Q: What surface does this minibinder cover on its target, the Mu-like prophage FluMu gp41 family protein?

Target: MTDKTSANEKTVALDTPVVRGKTEITRITVRKPQSGALRGTRLQALMDMDVNAMITVLPRVTEPALTTQEINEMDPADLLSLSVEVITFLLPKSALSAFPTA

Starting binder: SESAEERMRRDLREVAREAVAQFNSPRAFAEFLELLGVNGEEIVEELREEHGISDRRLRRVGVRGYVSLASEEYAREGFDVDEILEEVVEEALQ

Computed backbone of the complex, before any changes:
Amino acid sequence: MTDKTSANEKTVALDTPVVRGKTEITRITVRKPQSGALRGTRLQALMDMDVNAMITVLPRVTEPALTTQEINEMDPADLLSLSVEVITFLLPKSALSAFPTA
Amino acid sequence: SESAEERMRRDLREVAREAVAQFNSPRAFAEFLELLGVNGEEIVEELREEHGISDRRLRRVGVRGYVSLASEEYAREGFDVDEILEEVVEEALQ
């Protein structure tokens, strides 16, 4: 079991559970992408939240790992939430200083 | 006295309340996405027009994303922010 740290993963509660037979997945953990997770897509496509780019990357960085079919059938607001978490891991630290904290 | 973890929780609750006030429209969410380096207006228009996502759901995504970003500094300091993140977001949106 991999040690969990919030610096390297964030968990998203789904509004619409992903159903696998009799099981409902209600929470998905997004892990910080390593460079290998980005293979086969363009960074700019991920930054544009392109669905094809997300279908490529999300299976590699989600726990439980989402399938292509599940991503295609997923509630769009939940997909957006997962996508935002992936993007926030990819931001340079200088971009974080642009967000107000008060 | 208040522990460091309790101060983090209080701070993130305040951030969540501020985020709820900020994310009062789809435009506010588009502006947030643009701060992330993403084409927010195009994405928000597509989600609303092609996928029928409500303003309320866009607000929730924006608030969560904003609080998640604010939590990064605490996460780097070793706090487990996952436990509090959903709690403060849900609390602020009720």

A: It covers a largely hydrophobic helical face, the C-terminal tail and a polar stretch near the N-terminus. All structures and mutation effects here are computed, not measured.

Q: In which direction does the binder mutation His51Phe shift predicted affinity?

A: Neither; it is about unchanged, so the starting design remains the current lead. Either ring, in helix 3, rests against target Pro76.

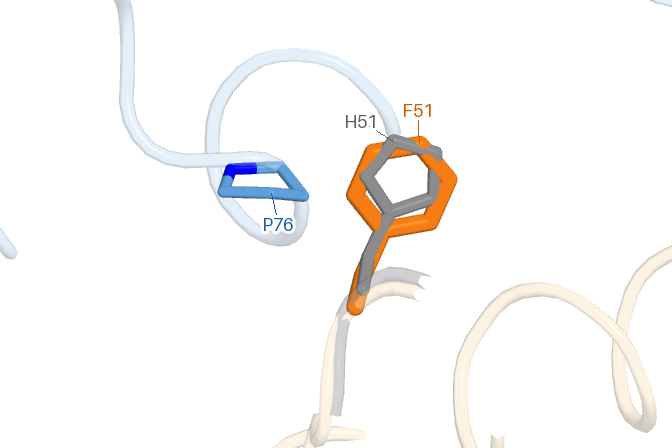
His51Phe beside target Pro76, with the old side chain gray, the new one orange and target residues blue. Here and below, any dashes link polar atoms that lie close in one sampled model; the text follows the consensus of the predictions, so the two can differ.

Q: What is your best estimate for Glu18Arg+Glu72Gln: does it strengthen, weaken or preserve binding?

A: Strengthens, by this estimate, and it becomes the current lead. In helix 4, Gln72 replaces a salt bridge to target Lys10 with a hydrogen bond and meets target Phe89. Binder position 18 only grazes the target either way, so Gln72 seems the likelier contributor, though neither is tested alone.

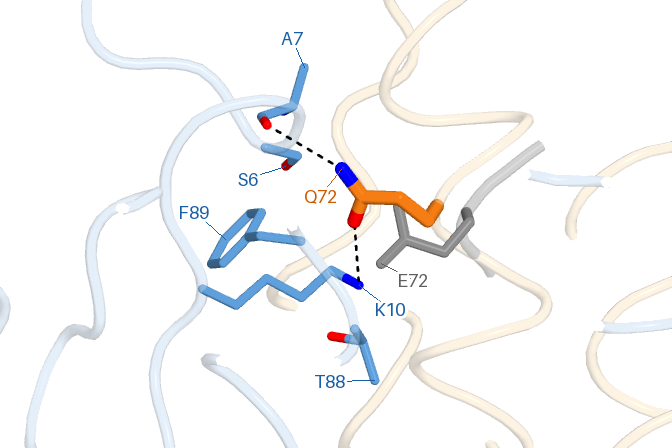
Glu72Gln with target Lys10, Thr88 and Phe89.

Q: How would Phe32Met+Val61Gln change the interaction?

A: It would weaken it greatly, the predictions say. In the current lead, Phe32 in helix 2 touches target Phe99, and Val61 in helix 4 touches target Leu80. This candidate has no reliable placement, so disruption of those hydrophobic contacts is only an inference.

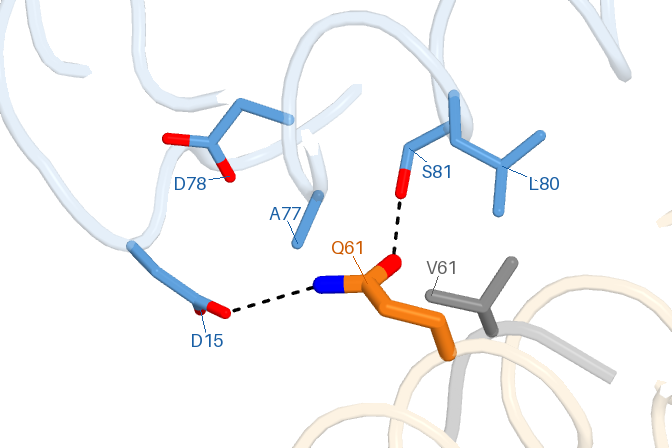
Val61Gln with target Ala77, Leu80 and Ser81.

Q: Is Phe32Glu+Leu47Asn an upgrade over the current lead?

A: No, it's a large predicted downgrade. Polar groups replace side chains that meet target Phe99 and Pro76, and are probably costly to bury. The complex is too uncertain to reveal new contacts.

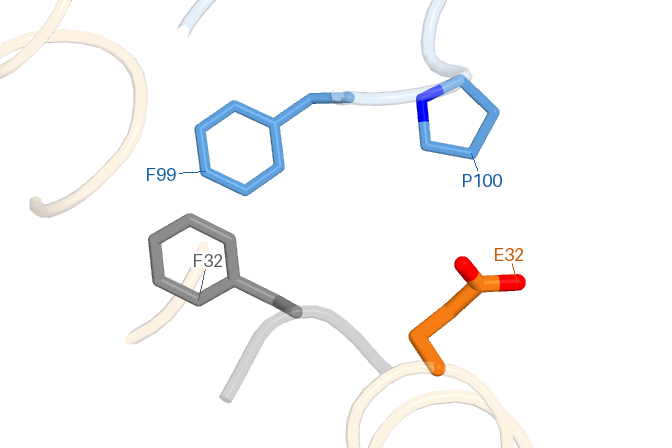
Phe32Glu laid onto the earlier design's pose, with target Phe99 and Pro100.

Q: Can Gly65Gln+Glu73Ile be regarded as beneficial?

A: No, it is predicted to be detrimental. In helix 4, Gln65 gains contact with target Val84 and a hydrogen bond to target Thr88, while Ile73 loses a marginal touch on target Lys93. Elsewhere, binder Gly37 loses its backbone hydrogen bond to target Gln44, so the local gains may cost fit farther away.

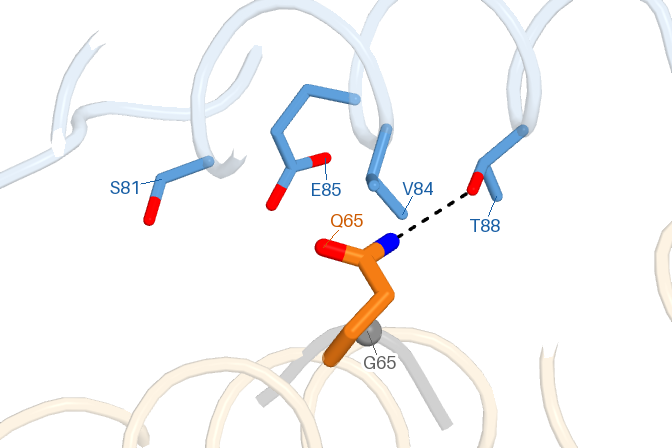
Gly65Gln with target Val84 and Thr88.

Q: Does His51Phe, now made in the current lead, tighten or loosen the modelled complex?

A: It loosens it. The ring still meets target Pro76, but binder Leu47 loses that partner, and the bond to target Gln44 disappears. A mutation's effect evidently can depend on its background.

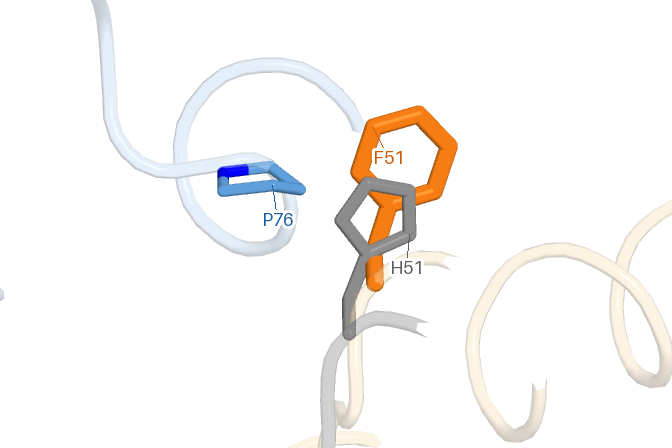
His51Phe next to target Pro76.

Q: Which way do you predict Val38Met moves affinity?

A: Sharply upward, making this candidate the current lead. In a binder loop, Val38 touches target Met47, whereas Met38 also reaches target Met49 and Ile87. The longer, flexible side chain probably fills this hydrophobic patch better.

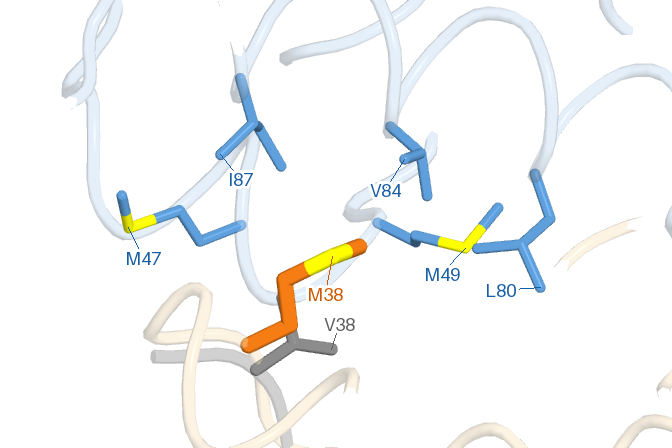
Val38Met with target Met47, Met49 and Ile87.

Q: Does Met38Ile+Arg60His strengthen, weaken or preserve binding?

A: Weakens it greatly, by the computed estimate. Ile38 keeps target Met47 and Ile87 but misses Met49, perhaps for lack of reach. In helix 4, His60 loses arginine's faint contact with target Asp15, and may share the blame.

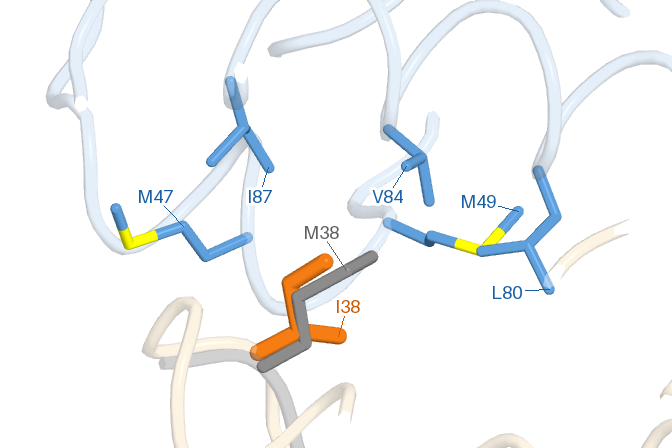
Met38Ile with target Met47, Met49 and Ile87.

Q: What would Gly37Phe+Asp80Asn do to the interaction?

A: It would be expected to weaken it severely. Loop residue Gly37 only brushes target Gln44 and Met47, while Phe37 lies against target Met49, Leu80 and Ser83. However, the binder shifts, its Met38 leaves target Met47 and Met49, and its Asn80 lacks aspartate's hydrogen bond to target Ser6.

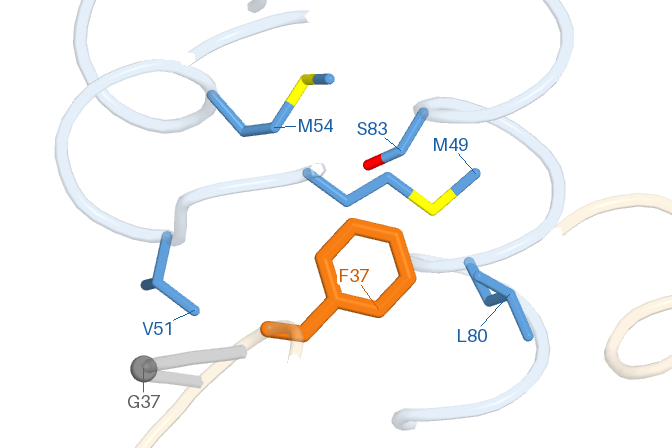
Gly37Phe with target Met49, Leu80 and Ser83, the old binder laid onto the new pose.

Q: Is Met38Val+Asp82Asn an upgrade for binding?

A: No, a steep predicted downgrade. Val38 gives up target Met49 and Ile87. In helix 5, Asn82 stays against target Lys10 and Thr11 and adds hydrogen bonds to target Ser6 and Glu9. Lost packing is a plausible cause, though the lost charge could matter too.

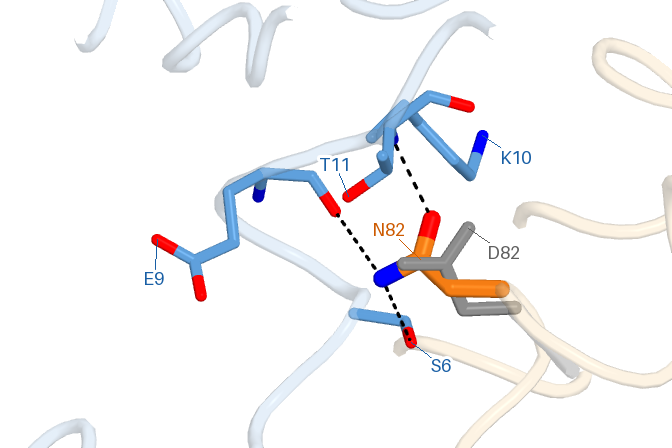
Asp82Asn with target Ser6, Glu9, Lys10 and Thr11.

Q: Is Gly37Val+Val61Asn beneficial for engaging the target?

A: No, it is computed to be highly detrimental, and no dependable arrangement emerges. Valine may crowd the binder loop near target Gln44 and Met47, and asparagine may suit target Leu80 poorly.

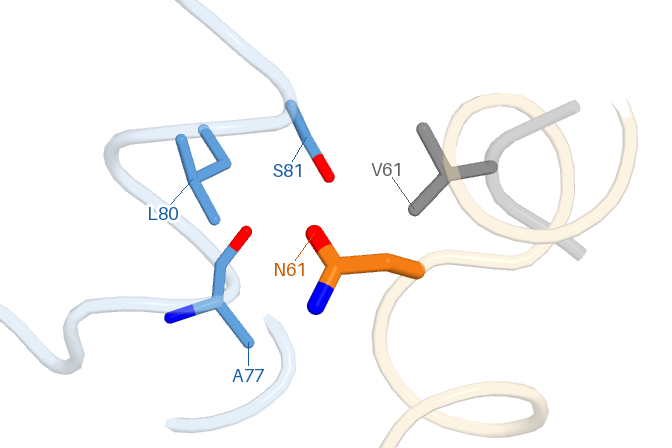
Val61Asn with target Ala77, Leu80 and Ser81.

Q: In the model, does Gln22Arg+Val61Ile tighten or loosen the complex?

A: It tightens it greatly and becomes the current lead. In helix 1, Gln22 has no stable partner, but Arg22 lies along target Phe99 and Thr101 and hydrogen-bonds to the backbone of target Pro100. The larger Ile61 keeps target Leu80 and adds Ala77. Either mutation, or both, could be responsible.

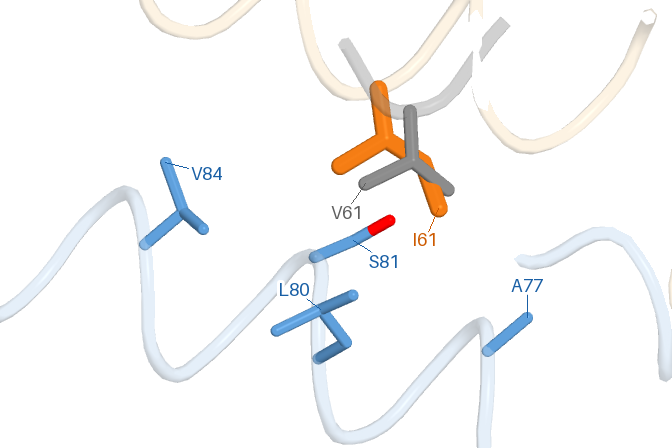
Val61Ile with target Ala77 and Leu80.

Q: In which direction does Met38Val+Ile61Val shift affinity?

A: Downward; predicted affinity drops. Val38 trades target Met49 and Ile87 for the polar Gln44 and Asp48, and Val61 loses target Ala77. The smaller side chains apparently cover less hydrophobic surface.

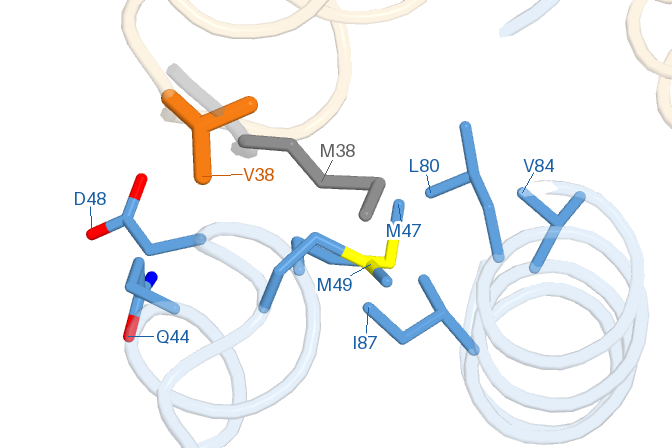
Met38Val with target Gln44, Met47, Asp48, Met49 and Ile87.

Q: What is your estimate for Gly37Met: stronger, weaker or preserved binding?

A: Far weaker, as modelled. The backbone hydrogen bond to target Gln44 goes, Met37 merely skims target Met47, and the binder shifts. Alongside the phenylalanine and valine candidates, this suggests the loop needs glycine's small size or backbone freedom.

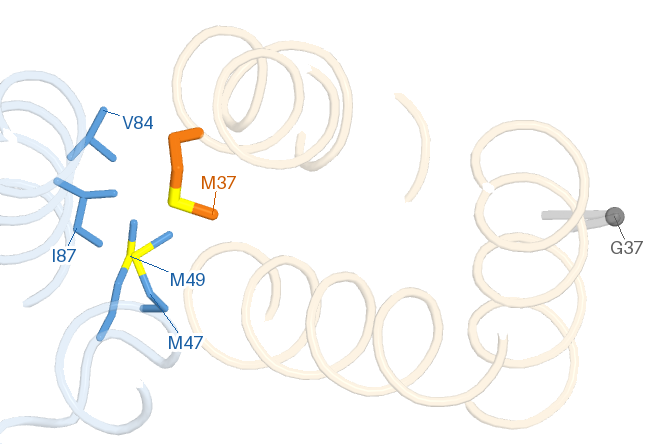
Gly37Met with target Met47 and Met49, the old binder laid onto the new pose.

Q: How would Arg22Gln+Gln72Glu alter the interaction?

A: It would weaken it, according to the prediction. Gln22 releases the target's tail. Glu72 regains the salt bridge to target Lys10 but loses the hydrogen bonds that Gln72 now makes to the backbone of target Thr88 and Leu91. The two effects cannot be separated.

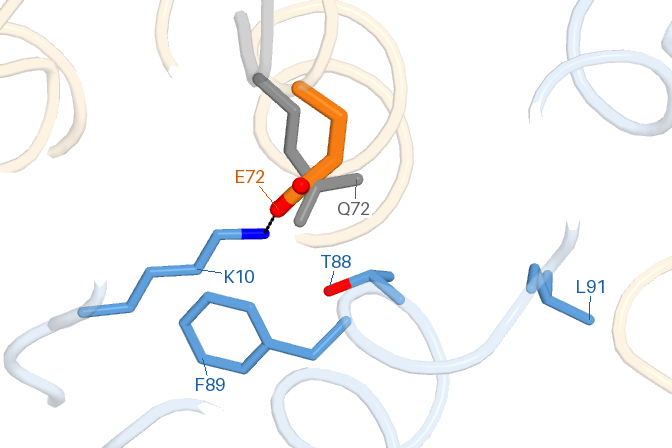
Gln72Glu with target Lys10, Thr88, Phe89 and Leu91.

Q: Is Glu86Asp an upgrade over the current lead?

A: No, it's a predicted sideways move and isn't kept. Either acid, in helix 5, forms a salt bridge with target Arg27, so length seems to matter little there.

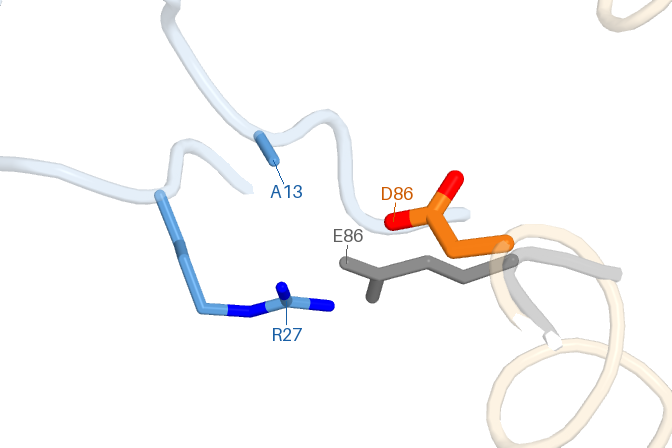
Glu86Asp with target Ala13 and Arg27.

Q: Can Ile43Tyr+Tyr66Phe be considered beneficial?

A: No, it is modelled as detrimental. In helix 3, Tyr43 meets target Met49 and Leu80 as isoleucine does. In helix 4, Phe66 keeps target Leu96 and Phe99 but loses Thr101. The missing hydroxyl may matter, as may the extra bulk at binder position 43.

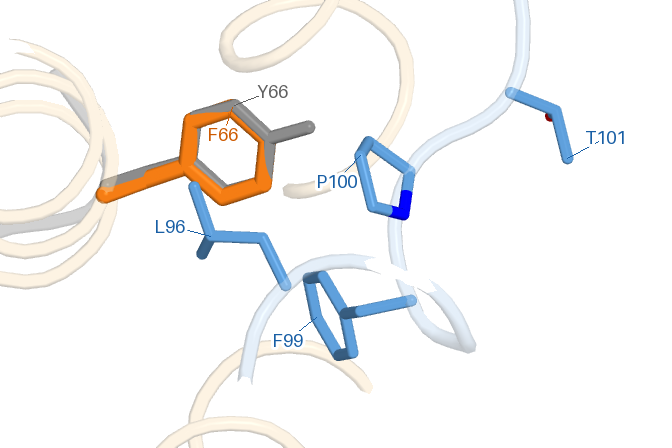
Tyr66Phe with target Leu96, Phe99 and Thr101.

Q: Which design comes out best overall?

A: The one carrying Glu18Arg+Gln22Arg+Val38Met+Val61Ile+Glu72Gln. It has a confidently modelled interface and is predicted to bind far better than the start.

Its sequence: SESAEERMRRDLREVARRAVARFNSPRAFAEFLELLGMNGEEIVEELREEHGISDRRLRRIGVRGYVSLASQEYAREGFDVDEILEEVVEEALQ

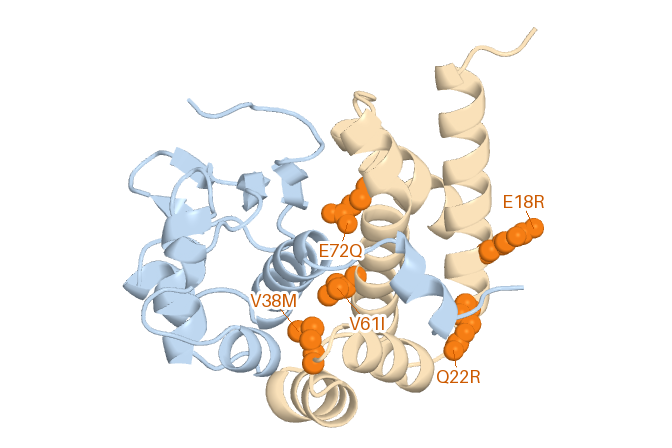
The whole final complex, target pale blue and binder pale orange, with side chains that differ from the start as orange spheres.

Q: What does this target want from a binder?

A: The predictions favor hydrophobic side chains with enough reach, most clearly Met38 against target Met47, Met49 and Ile87, with glycine kept at binder position 37. They also favor Ile61 on target Ala77 and Leu80, Arg22 along the tail, and Gln72 bonding to target backbone, although these are only tested in pairs of mutations.

Binder aromatics Phe23, Phe32 and Tyr66 gather around target Phe99. Charges complete the interface: binder Arg57, Arg60 and Arg64 pair with target acids, and an acid at binder position 86 faces target Arg27.

The predictions argue against larger residues at binder position 37, shorter branched ones at 38 and, less directly, polar replacements at 32, 47 or 61. They also warn against gaining local contacts at the expense of the surrounding fit.